# Reviewing a minibinder for methylmalonyl-CoA epimerase

The target was methylmalonyl-CoA epimerase from Actinomycetes, possibly a single domain of the enzyme.

Target sequence: MTFGFQFDHVGITTTTAHLDQTIAWYRDHLDFLVIQQFEVGESVFTFIGTDNITIEIISAGAAKNPAPAAESLPASHDVERLHHVCLRVPDLDAAITELDRRGVALFAGPMTVEKSGQRFAFIRDNIGTIIEITEAVPVAG

The site centred on the target strand running from L33 to Q37. Around it lay helical R27 and D28, loop residues D8, F32 and T50 to I53, and strand residue T54.

The starting design was an 83-residue minibinder: MFERVLQRVLRRARERLPPGGYLKLSLRQDGDITRVVVRIYDADGREVQDILLQGKLPTRAERREVRRAYRRYRRELAREFRR

Structure prediction before any mutation:
């Protein structure tokens, strides 16, 4: 017997003041949809994503102090716990071009893993969440 | 993409149906923002949950395609649940 895990979603938090702009950021820059939203007490829970990606945004009513975003990729390694979400694209160069057109600058990269040839880059969302964009490896058939 | 996400939402909504429950849909389009609400009812006709799907569809063609898909799913649900 195995657990039968399937990935469902990743959670991120925002202050209440940043909720709407975070929803808009993902909508406008990554074409994410709002899938569900509800309130429990003062907290707002918003699920955004695509047909196979879901991010849960938790906006706690009392949260008041956003953590500072890391100023560089090396500095971002100083903090324990979840570091980034990774999204895969068929063509990294095309994705970087489109992100640039939408006003999204690279946080780091593009880079290539020397041993595997894997290509990737990083961006940040409006609140400093680190997102990796990685290039799909073609399926050999 | 909006239709594929709607399909995923509908699948999950079916998994959450109480015994004798049913689903209904509604659509609203304000400018380039499209909202579809999936409402889950129990056998007594009480709404027990709803799920909002909302996104930006900048072109008229995209918005029209979603309206056509919405009408198909609304009819399918009406037949499935006789509602």
């Amino acid at each position: 017997m195995t657990f039968g895990f399937q990935f469902d979603h990743v959670g991120i938090t925002t202050t209440t003041a940043h909720l709407d702009q975070t929803i808009a950021w993902y909508r406008d820059h990554l074409d994410f949809l709002v899938i569900q939203q509800f309130e429990v007490g003062e907290s707002v829970f918003t699920f955004i994503g695509t047909d196979n990606i879901t991010i849960e945004i938790i906006s706690a009513g009392a949260a008041k102090n956003p953590a500072p975003a890391a100023e560089s990729l090396p500095a971002s390694h100083d903090v324990e716990r979840l570091h980034h979400v990774c999204l895969r694209v068929p063509d990294l160069d095309a994705a970087i071009t489109e992100l640039d057109r939408r006003g999204v600058a690279l946080f780091a990269g593009p880079m290539t893993v020397e041993k595997s040839g894997q290509r990737f880059a990083f961006i940040r969302d409006n609140i400093g969440t680190i997102i990796e964009i990685t290039e799909a490896v073609p399926v050999a058939g | 993409m909006f239709e594929r996400v709607l399909q995923r939402v509908l699948r999950r909504a079916r998994e959450r149906l109480p015994p004798g429950g049913y689903l209904k849909l509604s659509l609203r389009q304000d400018g380039d923002i499209t909202r579809v609400v999936v409402r889950i009812y129990d056998a007594d006709g009480r709404e027990v949950q709803d799920i909002l799907l909302q996104g930006k569809l900048p072109t008229r063609a995209e918005r029209r395609e979603v309206r056509r898909a919405y009408r198909r799913y609304r009819r399918e649900l009406a037949r499935e649940f006789r509602r």

Its third strand paired with the target strand, while its first helix lay against target L33, T50 and D51. Every structure and every verdict on binding here came from prediction, and none from measurement. Each round mutated the template, meaning the best design so far, and was judged against it.

## The end of the third strand and the first helix

Round 1 made K56N at the end of the binder's third strand, where the lysine had rested against target R27 and formed a salt bridge with D28. The predicted effect was negative. The variant could not be placed reliably, so its contacts were unknown, but a short, neutral asparagine would have offered neither the reach nor the charge of lysine.

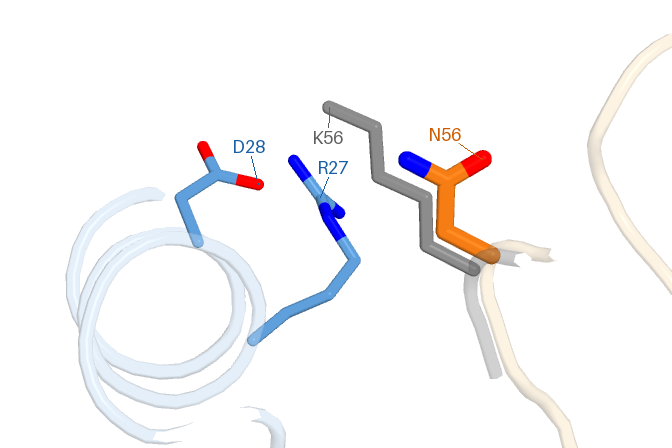
K56N beside target R27 and D28, with the old side chain gray, the new one orange and target residues blue. The close-ups each come from a single predicted structure, whose polar contacts are dashed; only those that persist from model to model count as bonds in the text.

Round 2 combined R4I and R8Y in the first helix. Binder R4 had formed a salt bridge with target D51, while R8 had lain against D51 and hydrogen-bonded to T54 and the backbone of T50 and D51. Together they had a negative predicted effect, and the binding position became uncertain. Removing positive charge beside an acidic loop was a plausible cause, though neither mutation was tested alone.

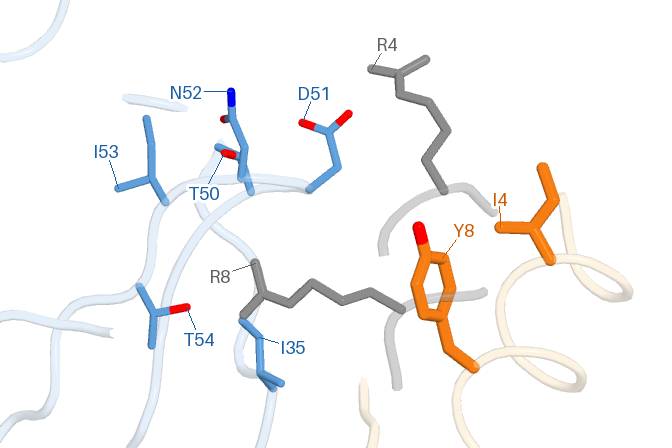
R4I and R8Y laid onto the earlier pose, with target I35 and T50 to T54.

Round 3 paired V5I with K56P. The binder's valine had nestled among target L33, T50 and D51, and its lysine had met R27 and D28. The predicted effect was negative, with no dependable model of the complex. Isoleucine could have crowded the helix contact, or proline, which lacks both the charge and a backbone NH, could have disturbed the strand.

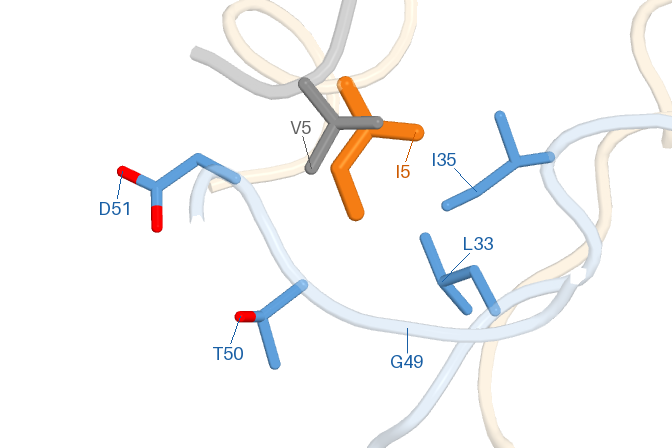
V5I among target L33, I35, G49, T50 and D51.

## The paired strands and target I35

Round 4 tried L52W in the binder's third strand, where the leucine had shared a backbone hydrogen bond with target Q36. The effect was predicted to be negative, and no trustworthy placement emerged. Tryptophan can make the same backbone bond, so the old contact did not explain the result.

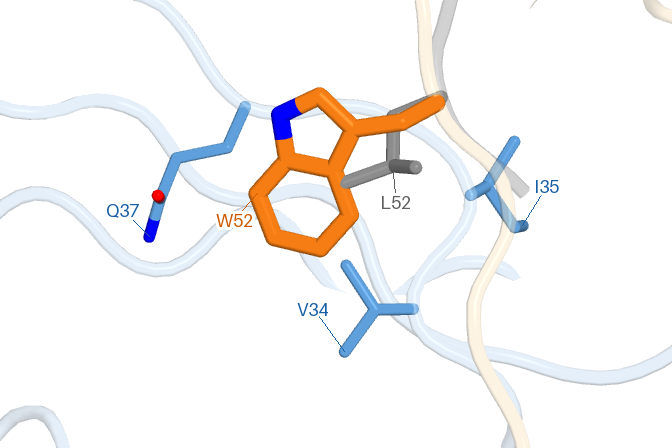
L52W near target V34, I35 and Q37.

Round 5 made D50H in the same strand, replacing an aspartate that only grazed target Q36. The predicted effect was neutral, although the variant's position on the target was uncertain. Such a peripheral residue may have had little to lose, and the template was kept.

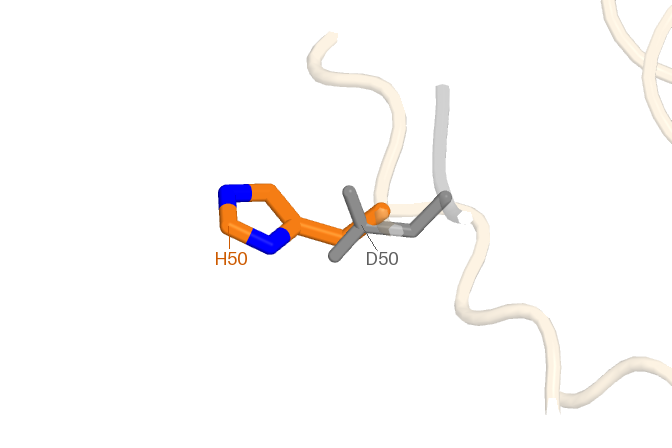
D50H, with no target residue close enough to be drawn.

Round 6 introduced I51Y, where the binder's isoleucine had leaned on target Q36. The predicted effect was positive, and the variant became the template. Tyrosine kept that contact, and binder M1 now reached target L33. A broad ring with a polar tip probably suited the glutamine's surface better than a purely aliphatic side chain.

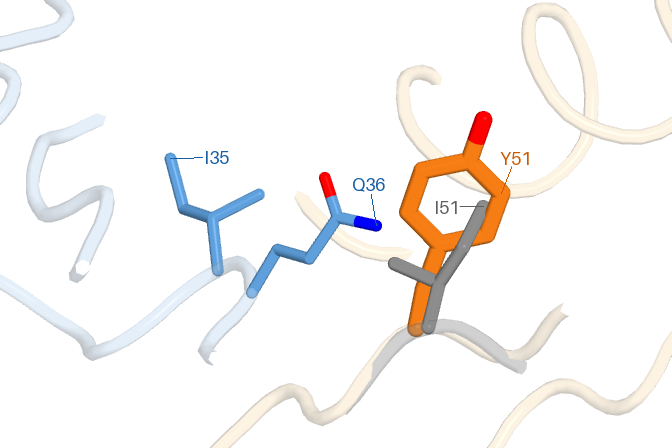
I51Y beside target I35 and Q36.

Round 7 made V9Y in the first helix, where the valine had only brushed target I35. This had a positive predicted effect and was carried forward. The tyrosine settled against I35, presumably spanning a gap that valine was too short to fill. The gain came even though binder M1 left target L33, binder V5 left I35, and binder L52 lost its backbone bond to Q36.

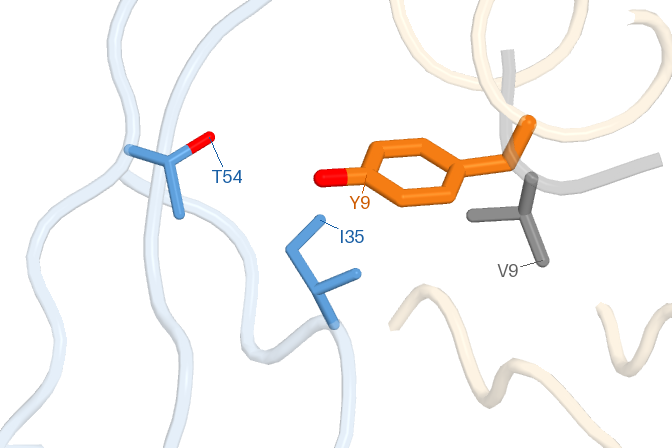
V9Y with target I35 and T54.

## The contacts at target R27 and L33

Round 8 tested K56V, replacing the binder lysine that had touched target R27 and paired with D28. The predicted effect was negative. Valine still reached R27, but the salt bridge was gone. Elsewhere, binder R8 gained a bond to the backbone of target I53 and binder L53 met I35, while binder Y51 left Q36. Asparagine had also fared worse here, suggesting that lysine's length or charge mattered.

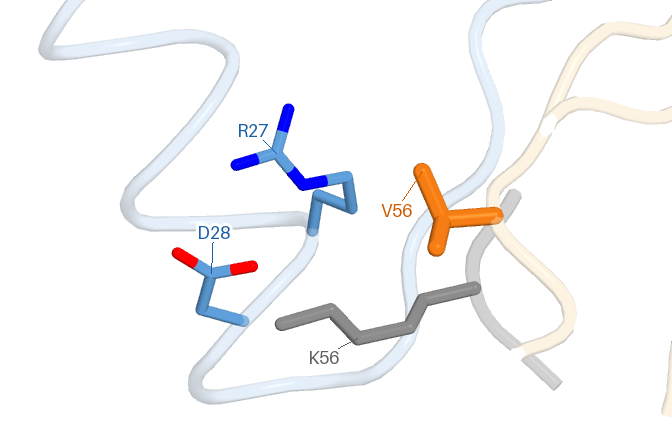
K56V beside target R27 and D28.

Round 9 put V5Y into the helix position enclosed by target L33, T50 and D51. The predicted effect was strongly negative, and the complex could no longer be modelled with confidence. The ring was probably too large for a space that had fitted valine.

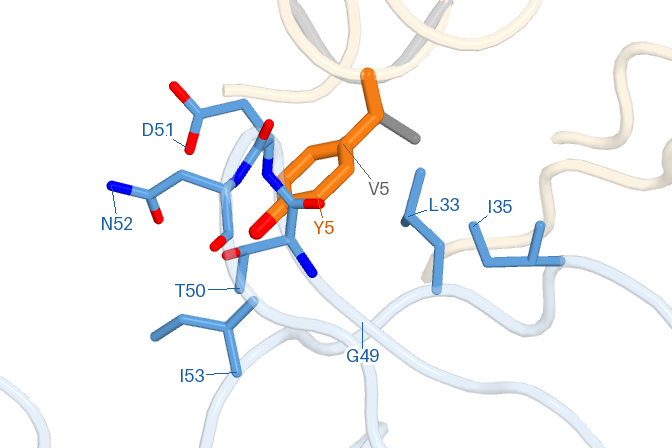
V5Y laid onto the earlier pose, with target L33, I35 and G49 to I53.

Round 10 joined V5L with Q54E. Binder V5 had touched target L33, T50 and D51, and binder Q54 had shared a backbone hydrogen bond with V34. The pair's predicted effect was sharply negative, leaving no reliable contacts to inspect. Leucine may have fitted poorly, or glutamate may have been unwelcome beside a hydrophobic stretch of the target.

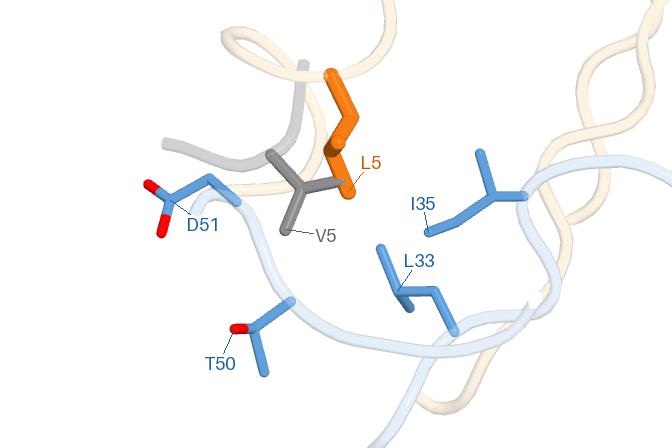
V5L among target L33, I35, T50 and D51.

## Along target V34 to Q37

Round 11 combined L52W and Q54I. In this template, binder L52 and Q54 had formed backbone hydrogen bonds with target I35 and V34, respectively. The predicted effect was positive, and both mutations were kept. The backbone bonds survived, the tryptophan lay across target I35 and Q37, and binder R8 gained a bond to the backbone of target I53.

The indole probably added buried surface, while isoleucine, which favors strands, may have steadied the pairing. Neither could take sole credit. L52W had been unfavorable in round 4, but that variant had lacked Q54I and the tyrosines at binder positions 9 and 51.

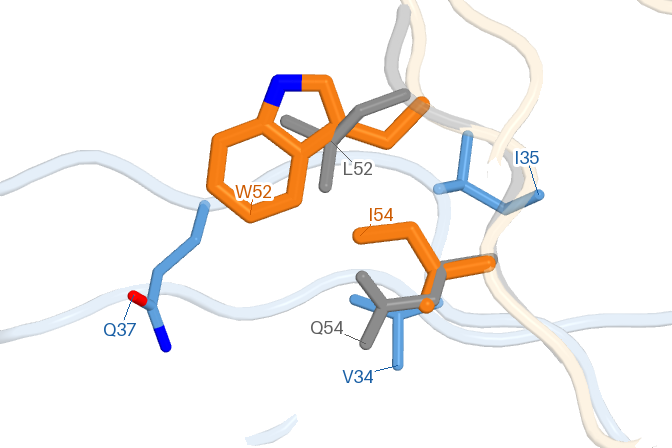
L52W and Q54I along target V34, I35 and Q37.

Round 12 returned to D50H, now with the binder's aspartate engaged in a hydrogen bond to target Q36 that involved backbone. The predicted effect was positive, and the histidine joined the template. It made only glancing contact with Q36, but binder Q49 now hydrogen-bonded to that residue, and binder I33, in the second strand, reached target R27. The benefit therefore seemed indirect and, given the neutral result of round 5, dependent on the surrounding sequence.

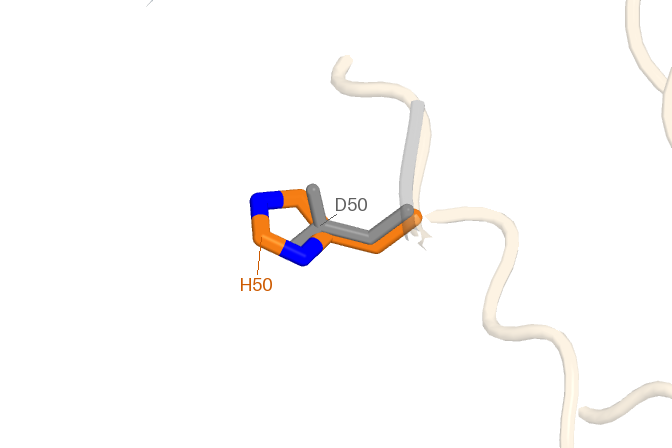
D50H, with no target residue near enough to appear.

Round 13 made Y51F, removing the hydroxyl from a binder ring that had covered target I35 and Q36. The predicted effect was strongly negative. Phenylalanine retained only the Q36 contact. Binder M1 regained target L33, but binder R8 lost its bond to I53, binder I33 left R27, and binder Q49 lost Q36. The hydroxyl may have helped orient the ring, although no hydrogen bond from it to the target was identified.

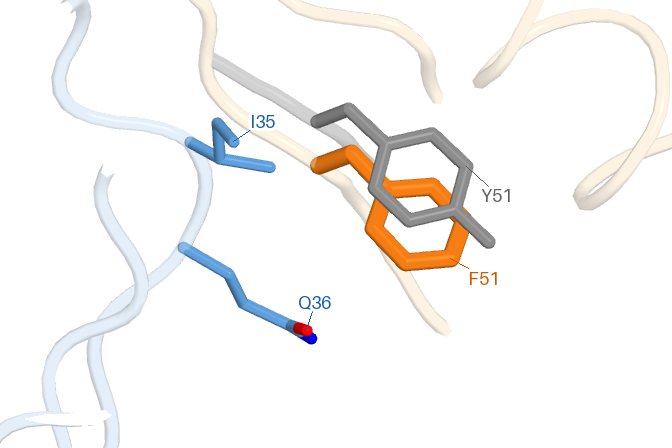
Y51F beside target I35 and Q36.

## Around target L33 and I35

Round 14 paired V5I with W52Y. Binder V5 had sat against target L33, T50 and D51, while W52 had spread over V34, I35 and Q37 and bonded to the backbone of I35. A large negative effect was predicted. Isoleucine kept the valine's partners, whereas tyrosine held on to I35 alone, backbone bond included. Binder I33 also left target R27. The smaller ring's reduced coverage was a likely contributor, but crowding by isoleucine could not be excluded.

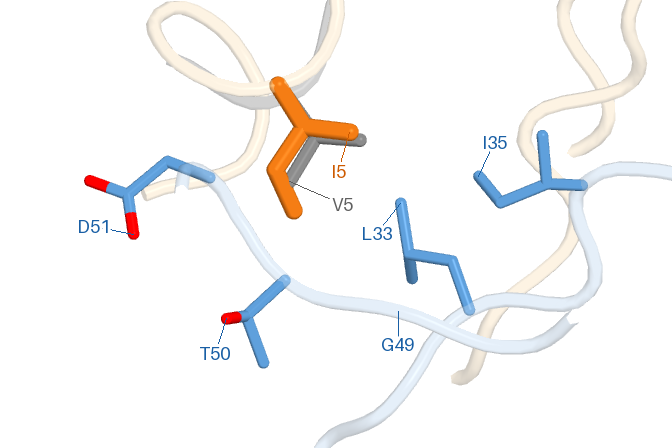
V5I surrounded by target L33, I35, G49, T50 and D51.

Round 15 tried V5H at the binder's contact with target L33, T50 and D51. The predicted effect was markedly negative, and no convincing arrangement was found. Every variant with a larger residue here had fared worse, consistent with a tight space, although only tyrosine and histidine had been tested alone.

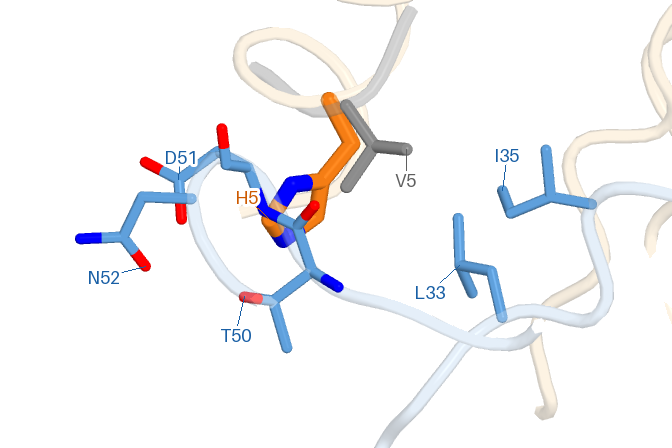
V5H laid onto the earlier pose, with target L33, I35, T50, D51 and N52.

Round 16 made L53Y, where the leucine in the binder's third strand had rested on target L33. The predicted effect was heavily negative, with the binder's placement left in doubt. Tyrosine was probably too bulky or too polar for this hydrophobic contact.

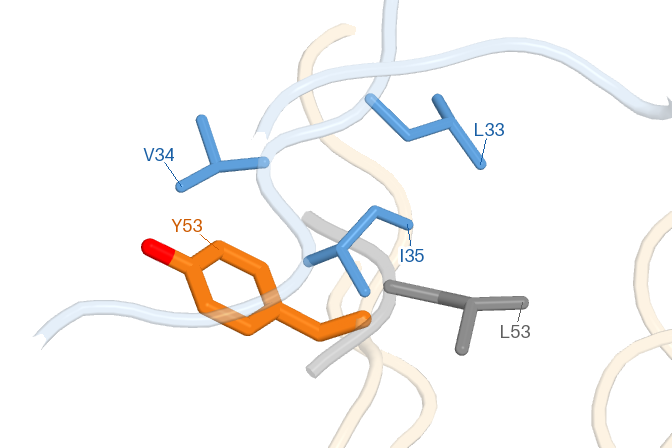
L53Y laid onto the earlier pose, with target L33, V34 and I35.

## What the target wants

The best design came from round 12 and carried V9Y, D50H, I51Y, L52W and Q54I. Its interface was modelled with confidence, and its predicted binding was far better than at the start.

Final sequence: MFERVLQRYLRRARERLPPGGYLKLSLRQDGDITRVVVRIYDADGREVQHYWLIGKLPTRAERREVRRAYRRYRRELAREFRR

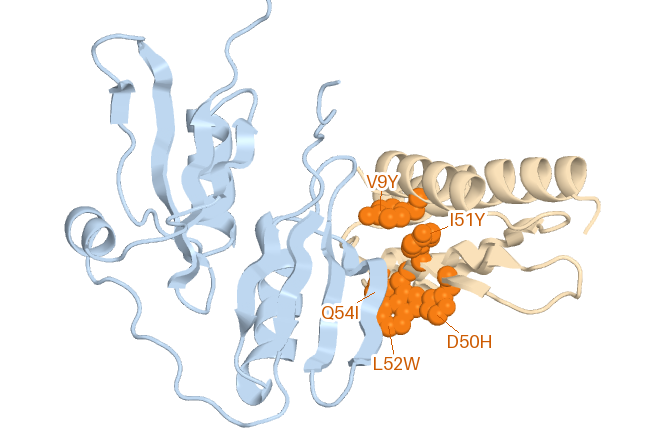
The final complex, with the target pale blue, the binder pale orange and side chains that differ from the start as orange spheres.

The predictions favored a binder strand paired with the backbone of target V34 and I35, with large aromatics covering the adjoining surface. On the binder, that meant tyrosine at 9 against target I35, tyrosine at 51 over I35 and Q36, and tryptophan at 52 across V34, I35 and Q37. The tryptophan helped only in a later template, together with isoleucine at 54, and histidine at 50 likewise depended on context.

Near target L33, the predictions favored keeping the binder's aliphatic V5 and L53, alongside F2. They also supported retaining binder R4 and R8, tested only as a pair, against the target's D51 loop. Lysine remained the preferred residue at binder position 56, although the final model showed it against target R27 without the D28 salt bridge. The changes to avoid, by these predictions, were enlarging binder position 5, placing tyrosine at 53, removing the hydroxyl at 51, and stripping the positive charges that faced the target.